The target is a DUF6916 domain-containing protein from Alphaproteobacteria.

Target sequence: MNERLLQIEDFKPHVGEIVRFKGTRFAFPLDRIISDRRRLPKGAKRRPFILIFRGAKEREHLPDGIYECEIEGGPTHQIYVNPIHTPEPEWQEYQAVFT

Starting nanobody, numbered sequentially along its chain: EVQLVESGGGLVQAGDSLRLSCTASGRTVSDDSMAWFRQAPGKEREFVSVIDIEFGYIDYADSVRGRFSISADSAKNTVYLQMNSLKPEDTAVYYCAVNTGYIRLGRPGPRDYDHWGQGTQVTVSS

The predicted pose of the binder on its target:
């Protein structure tokens, strides 16, 4: 079976579940998924979406990079993830953007 | 122009039920992420429940899960919050909010919503 382009539906059932970033000590819940409800741009291969992961603020953070992301009890995906500005001092959020 | 009107609040006793309504105009409830928030005196607005009909998403704050139920009636352009087994701790002004143009799956905060209703008071006496 050929790998298909990841869609919002691939992550929707896993909102709130812990995602492990393999090869690192980091694991965070998938806090939310954000997408634009508007019409898809001409030539778009999928509806764009953003995964937001939320972890406790620590001295170290997950550096930006490509990680094998394992959903607890579920599939593993190779995903580019980066930290984002997080105004709340107790949290550090990370995004994965799928265009 | 988006307008949200909450109704159904009141004074009840612990253990009672209430049904809140949020009627939208300027938007169709099935096209947006609709949420209920509440604010007790001296506290910040806190998330209660969210519904996104198009993407089949419903969620609740832990403090209300199992007692509150969110639903929608697209024909009336209205979102409901059924509140059962009410406790004094549920006393607050309840606000309906909408996030236009975004699909949002996950527990939202108040910053994620751009349109709010005026609120309806719910008071639960012991």
């Amino acid at each position: 079976m050929n790998e298909r382009l990841l869609q919002i539906e691939d992550f929707k059932p896993h909102v709130g579940e812990i995602v492990r970033f393999k090869g690192t000590r980091f694991a965070f819940p998938l806090d939310r998924i954000i997408s634009d409800r508007r019409r898809l741009p001409k030539g778009a291969k999928r509806r764009p979406f953003i995964l937001i992961f939320r972890g406790a603020k620590e001295r170290e953070h997950l550096p930006d990079g490509i990680y094998e992301c394992e959903i607890e009890g579920g599939p593993t995906h190779q995903i580019y993830v980066n930290p984002i500005h997080t105004p709340e001092p107790e949290w550090q959020e990370y995004q994965a953007v799928f265009t | 122009e988006v307008q949200l009107v909450e109704s159904g609040g009141g004074l009840v006793q612990a253990g009672d039920s209430l049904r809140l309504s949020c009627t939208a105009s300027g938007r169709t409830v099935s096209d947006d992420s609709m949420a209920w928030f509440r604010q007790a005196p001296g506290k910040e607005r806190e998330f209660v429940s969210v519904i996104d009909i198009e993407f089949g998403y419903i969620d609740y704050a832990d403090s209300v899960r199992g007692r509150f139920s969110i639903s929608a009636d697209s024909a009336k352009n209205t979102v409901y919050l059924q509140m059962n087994s009410l406790k004094p701790e549920d006393t607050a002004v309840y606000y309906c909010a909408v996030n236009t143009g975004y699909i949002r799956l996950g527990r939202p905060g108040p910053r994620d919503y751009d349109h709010w209703g005026q609120g309806t008071q719910v008071t639960v006496s012991s």

All structures and binding effects here are computed predictions, not experimental measurements.

Q: The first step puts leucine in place of binder Phe55, aspartate in place of Gly101 and leucine in place of Gly106. Phe55's backbone hydrogen-bonds to target Lys12, while both glycines only graze the target. What happens?

A: Predicted binding is greatly reduced, so the starting design remains the template for further edits. No reliable pose emerges to show which edit is responsible.

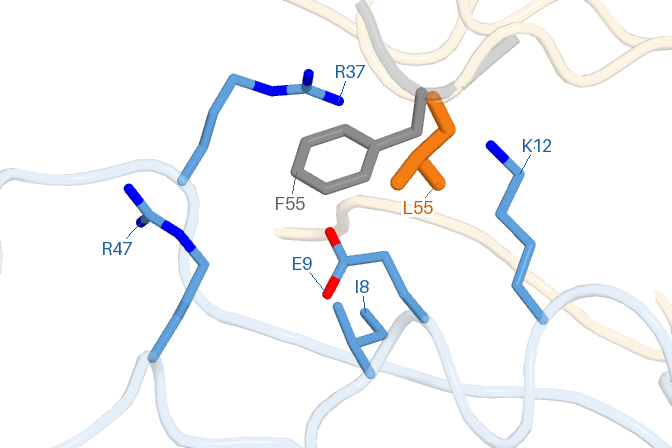
Leucine (orange) in place of Phe55 (gray), overlaid on the earlier pose, with target residues including Lys12 and Arg47 in blue. These views use one predicted model apiece and draw its polar contacts as dashes; the discussion ignores those that don't recur across predictions.

Q: Binder Asp52 forms a salt bridge with target Arg37. What about glutamate in its place, with alanine in place of Phe55, the partner of target Lys12?

A: This is expected to be a much weaker binder, with no dependable pose. Glutamate keeps the charge, so its extra length or the lost aromatic ring may be responsible.

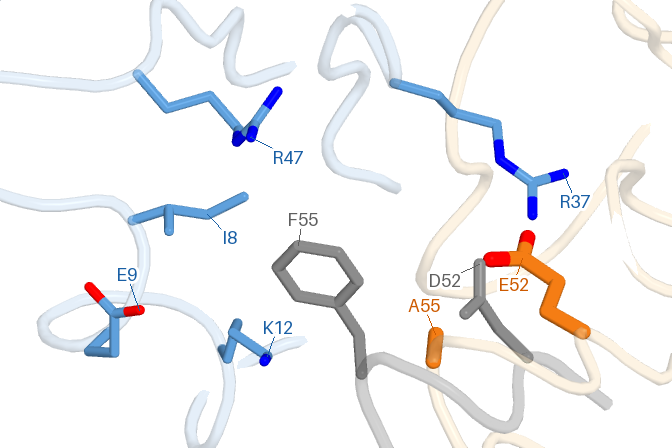
Alanine in place of Phe55 and glutamate in place of Asp52, with target Lys12 and Arg37.

Q: Binder Tyr57 brushes target Val15, while Ile103 pairs backbones with target Ser35 and rests against Ser35 and Arg37. How does isoleucine in place of Tyr57 fare alongside tyrosine in place of Ile103?

A: The pair is predicted to weaken binding sharply. The binder cannot be placed reliably; perhaps a ring at 103 crowds the backbone pairing.

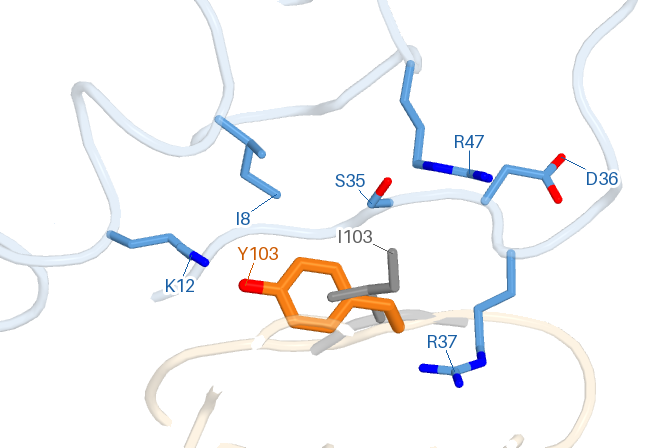
Tyrosine in place of Ile103, with target Ser35 and Arg37.

Q: Binder Leu105 nestles against target Ile8, Lys12 and Ile33, pairing backbones with the last, and Arg111 forms a salt bridge with target Glu88. What follows from glutamine in place of Leu105 and tryptophan in place of Arg111?

A: Predicted binding falls steeply, leaving no convincing pose. A polar amide may suit this greasy patch poorly, though the edit at 111 could also contribute.

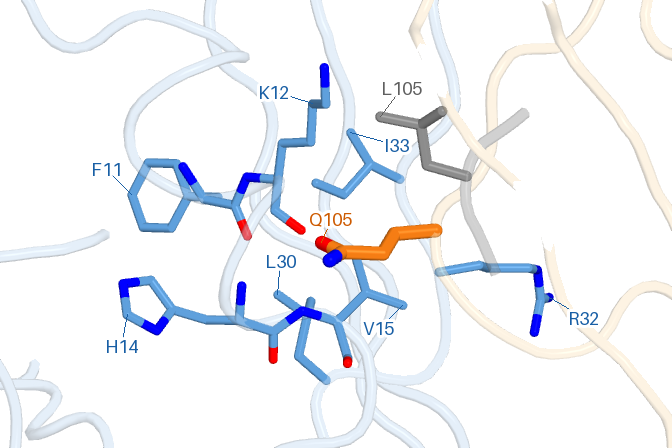
Glutamine in place of Leu105, overlaid on the earlier pose, with target Lys12, Val15 and Ile33.

Q: What about glutamine in place of binder Ser33, which grazes target Arg37, and isoleucine in place of Leu105, on that same greasy patch?

A: Predicted binding is greatly improved, and both edits enter the template. Gln33 still grazes target Arg37. Ile105 keeps the backbone pairing and lies against target Lys12 and Val15. Binder Arg107 gains a salt bridge with target Asp31 but approaches positively charged Arg54, and binder Tyr102 loses its backbone bond to target Arg37. Isoleucine's branching may reseat the CDR3 loop, though neither edit is isolated.

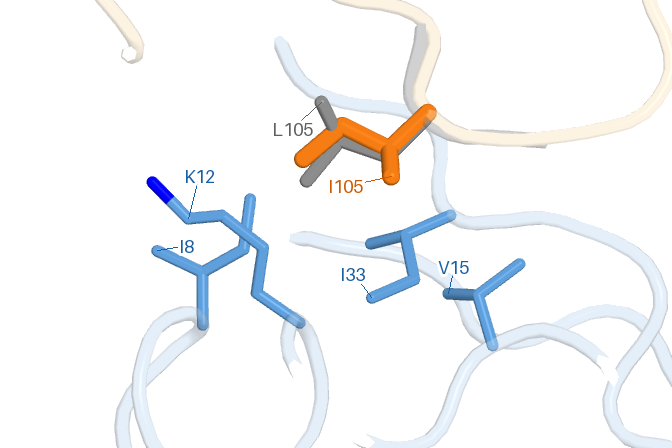
Isoleucine in place of Leu105, with target Lys12, Val15 and Ile33.

Q: Binder Thr100 skims target Arg37, and Tyr102 leans on target Ile34. What do valine in place of Thr100 and leucine in place of Tyr102 do?

A: They are predicted to weaken binding. Val100 makes no lasting contact, and Leu102 exchanges the packing for a backbone bond to target Arg37. A ring may suit position 102 better.

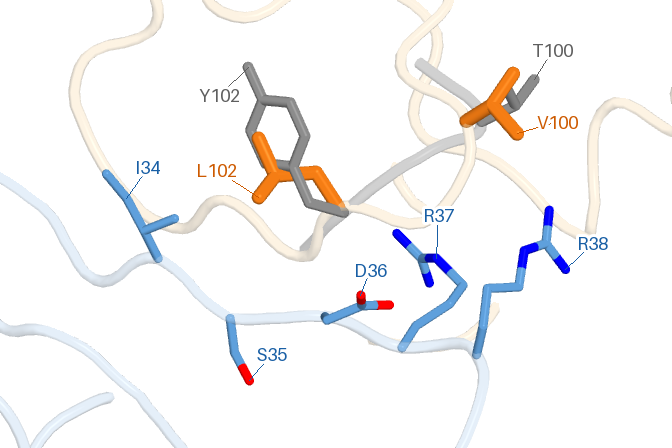
Leucine in place of Tyr102 and valine in place of Thr100, with target Ile34 and Arg37.

Q: Binder Gly101 lightly touches target Asp36 and Arg37, and Ile105 sits against target Lys12 and Val15. How about leucine in place of Gly101 and valine in place of Ile105?

A: A much weaker binder is expected. Yet Val105 keeps the same partners, Leu101 pairs backbones with target Arg37, and binder Gly56 gains a backbone bond to target Lys12. These contacts do not explain the loss.

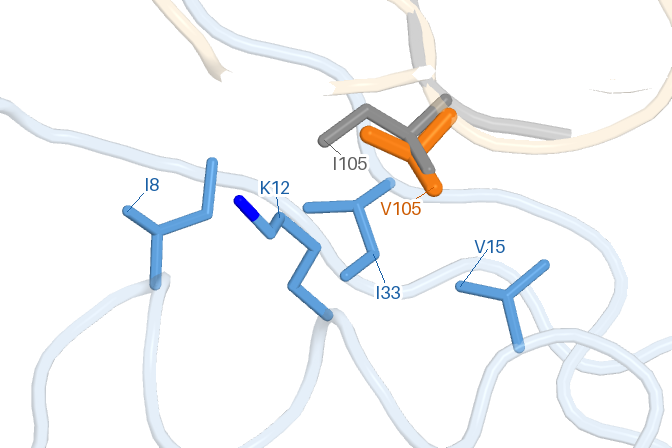
Valine in place of Ile105, with target Lys12, Val15 and Ile33.

Q: Binder Gln33 grazes target Arg37, Tyr57 has no stable contact, and Arg104 lies near the like charge of target Arg32. What comes of aspartate in place of Gln33, isoleucine in place of Tyr57 and tyrosine in place of Arg104?

A: Predicted binding is much reduced. The charge changes look favorable on paper, but without a trustworthy pose the cause stays unclear.

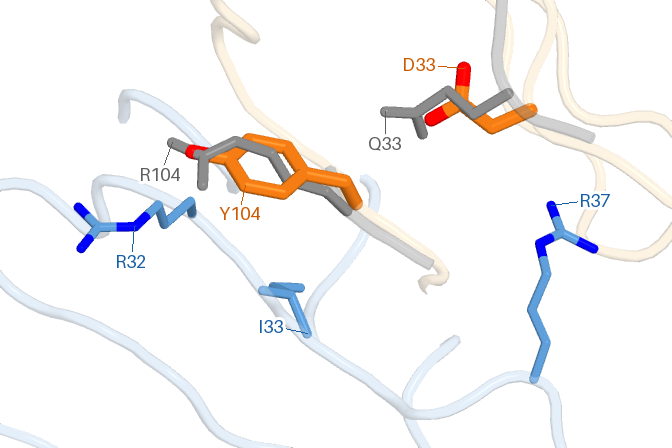
Tyrosine in place of Arg104 and aspartate in place of Gln33, with target Arg32 and Arg37.

Q: Binder Phe55 bonds through its backbone to target Lys12 and now rests on Arg47, while binder Tyr102 covers target Ile34. What happens with glutamine in place of Phe55 and histidine in place of Tyr102?

A: This is expected to be a stronger binder and becomes the template. Gln55 adds a side-chain hydrogen bond to target Lys12, and His102's backbone bonds to target Arg37. Binder Arg104 meets target Ile34, and binder Arg107 forms a salt bridge with target Glu93. The added polar contacts plausibly outweigh the lost ring packing.

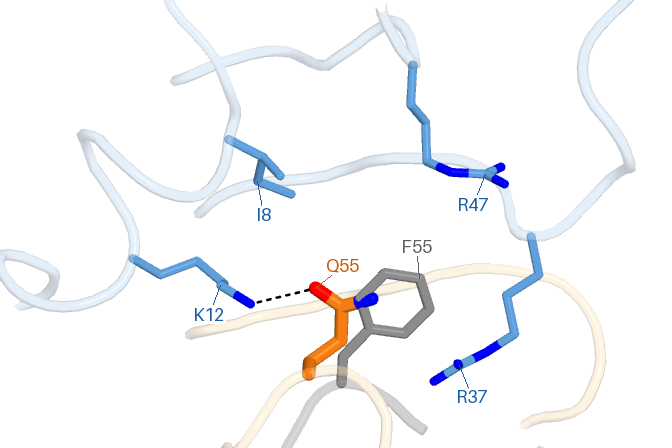
Glutamine in place of Phe55, with target Lys12 and Arg47.

Q: Binder Ile53 has no lasting contact, and His102 bonds to target Arg37. What of valine in place of Ile53 and tryptophan in place of His102?

A: Predicted binding is essentially unchanged, and the template stays. Trp102 keeps the bond and spreads over target Ile34, Ser35 and Asp36, but binder Ile105 leaves target Lys12. Gain and loss may cancel.

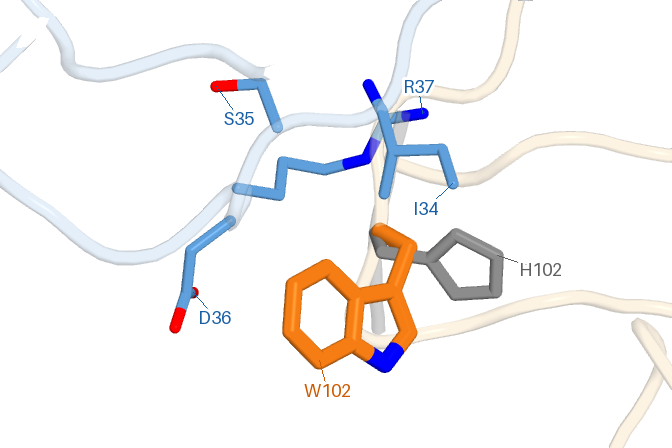
Tryptophan in place of His102, with target Ile34 through Arg37.

Q: Binder Gly101 still skims target Asp36 and Arg37, and Arg111 now lacks a steady partner. How do asparagine in place of Gly101 and lysine in place of Arg111 fare?

A: They are predicted to weaken binding greatly. Asn101 pairs backbones with target Arg37 and Lys111 stays unengaged, while binder Arg107 loses target Glu93, possibly reflecting an unfavorable loop shift.

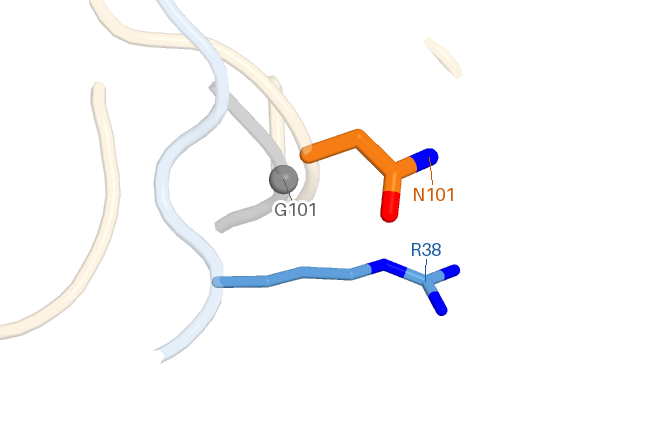
Asparagine in place of Gly101, with target Arg38.

Q: Binder Arg107 forms salt bridges with target Asp31 and Glu93, close to Arg32 and Arg54. What about tyrosine in its place, with glutamine in place of the binder's lightly engaged Gly101?

A: Predicted binding drops heavily, and no credible pose remains. Lost salt bridges or added bulk in the loop could be responsible.

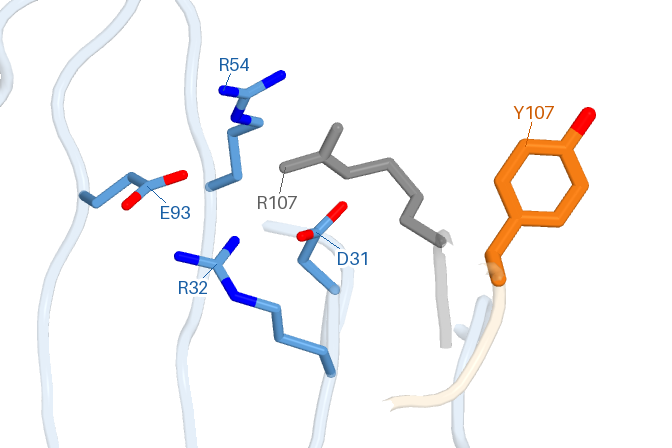
Tyrosine in place of Arg107, overlaid on the earlier pose, with target Asp31, Arg32, Arg54 and Glu93.

Q: Binder Asn99 brushes target Arg37, to which binder His102 bonds. What results from aspartate in place of Asn99 and tryptophan in place of His102?

A: The step is predicted to strengthen binding, and both edits are kept. Trp102 again covers target Ile34 through Asp36, while Asp99 has no steady contact. Binder Arg104 withdraws from target Arg32 and Ile34. Since tryptophan brought no gain alongside Val53, Asp99 may help indirectly, through charge or loop shape.

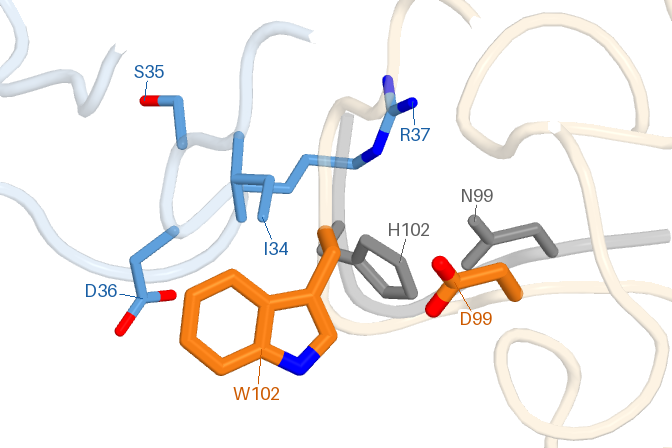
Tryptophan in place of His102 and aspartate in place of Asn99, with target Ile34 through Arg37.

Q: Binder Gly101 now pairs backbones with target Arg37, and binder Arg104 just reaches target Ile33 and Ile34. What do serine in place of Gly101 and tyrosine in place of Arg104 bring?

A: The expected result is a far weaker binder with no reliable pose. Both variants carrying Tyr104 fare badly, suggesting a poor fit, though neither isolates it.

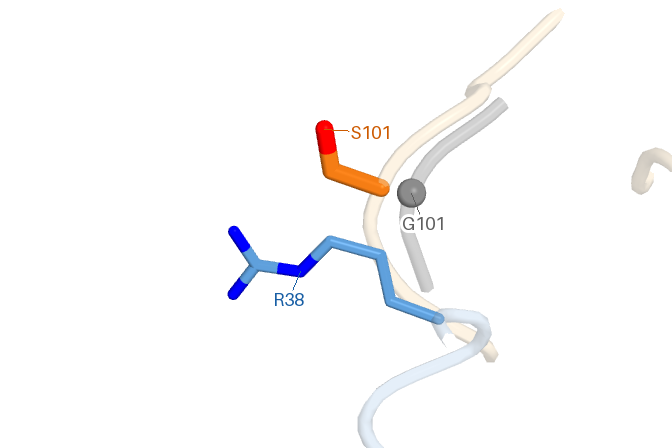
Serine in place of Gly101, with target Arg38.

Q: Binder Gln55 hydrogen-bonds to target Lys12, and binder Arg107 presses against target Arg54 and Asp31, salt-bridging the latter. What about phenylalanine in place of Gln55 and leucine in place of Arg107?

A: Predicted binding is sharply reduced. Phe55 retains only the backbone bond, and Leu107 hardly reaches target Asp31. Losing polar partners at both sites is the likely cost.

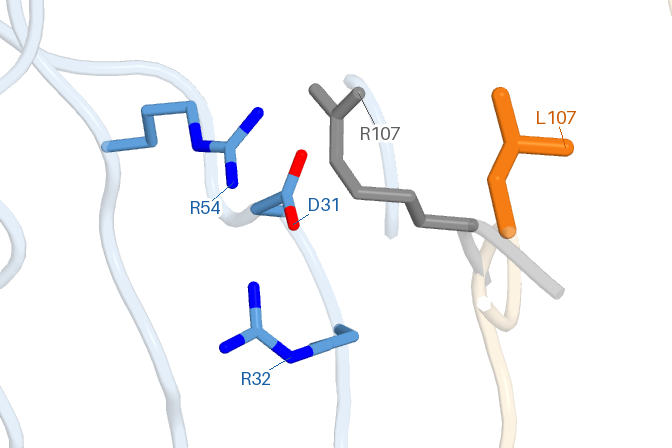
Leucine in place of Arg107, with target Asp31, Arg32 and Arg54.

Q: Binder Gly101 pairs with target Arg37, Arg107 bridges to target Asp31, and Arg111 is unengaged. What happens with asparagine in place of both Gly101 and Arg107, and lysine in place of Arg111?

A: Predicted binding is improved, and all three edits join the template. Asn101 keeps the backbone pairing, Lys111 stays free, and Asn107 lies against target Asp31 and hydrogen-bonds to it. Relief of repulsion from target Arg32 and Arg54 may explain the gain. Asn101 and Lys111 fared badly earlier, so their effect seems to depend on their neighbors.

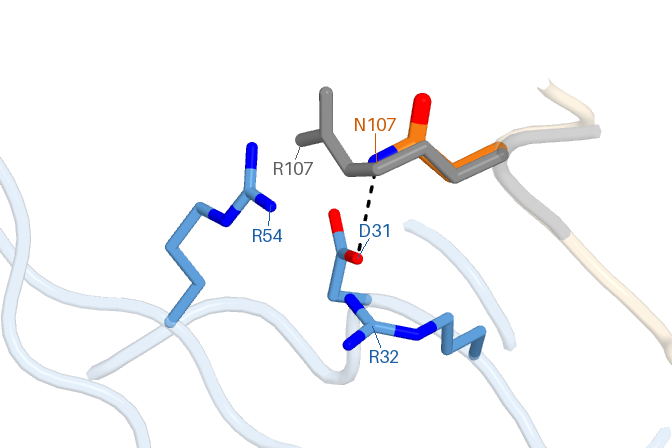
Asparagine in place of Arg107, with target Asp31, Arg32 and Arg54.

Q: Binder Asp52 salt-bridges target Arg37, Ile103 lies along target Ser35 and Arg37, and Arg104 grazes target Ile33 and Ile34. What of asparagine in place of Asp52, valine in place of Ile103 and serine in place of Arg104?

A: Together they are predicted to weaken binding severely, with no dependable pose. Neutralizing the aspartate and trimming the isoleucine may both loosen the hold on target Arg37.

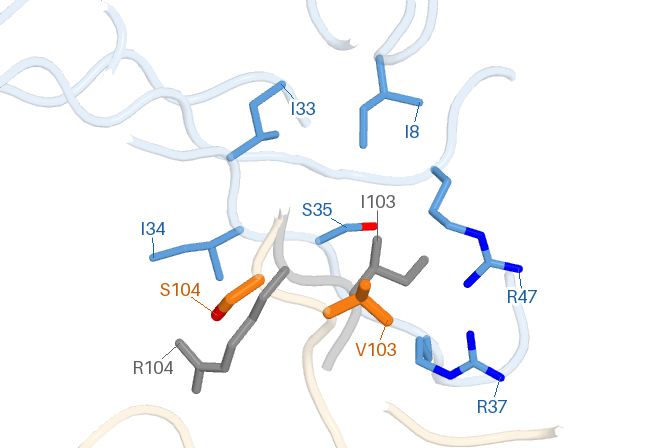
Valine in place of Ile103 and serine in place of Arg104, with target Ile34, Ser35 and Arg37.

The best design overall is the template carrying Gln33, Gln55, Asp99, Asn101, Trp102, Ile105, Asn107 and Lys111. Its interface is confidently modelled, and it is expected to be a much stronger binder than the starting nanobody.

Final sequence: EVQLVESGGGLVQAGDSLRLSCTASGRTVSDDQMAWFRQAPGKEREFVSVIDIEQGYIDYADSVRGRFSISADSAKNTVYLQMNSLKPEDTAVYYCAVDTNWIRIGNPGPKDYDHWGQGTQVTVSS

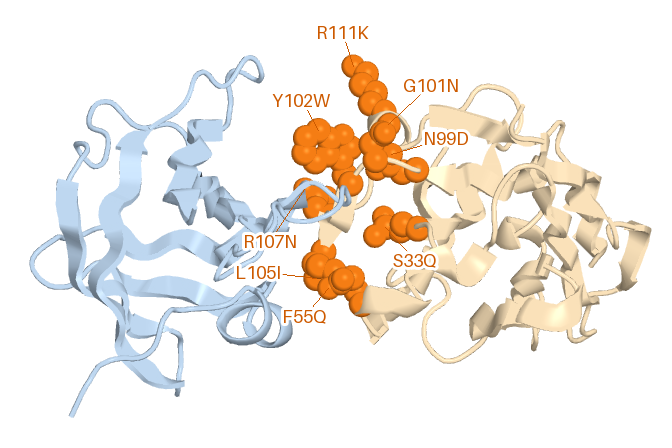
The final complex, with the target pale blue, the binder pale orange and side chains that differ from the start as orange spheres.

The predictions favor a binder whose CDR3 runs along the target's strand and adjoining loop, with positions 101, 103 and 105 pairing backbones with target Arg37, Ser35 and Ile33. Isoleucines at 103 and 105 and tryptophan at 102, accompanied by Asp99, supply the packing. Acidic binder residues at 52 and 54 hold target Arg37, aided by the backbone of the binder's own Asp31. Neutral amides suit position 55, facing target Lys12, and position 107, facing target Asp31 amid arginines.

The predictions disfavor combinations that replace binder Asp52, Ile103 or Arg104, put glutamine or valine at 105, or put leucine or tyrosine at 107. Replacing Gly101 is risky, as it accompanies a gain only with asparagine in the final setting. Because every step combines edits, these preferences are inferences about individual positions.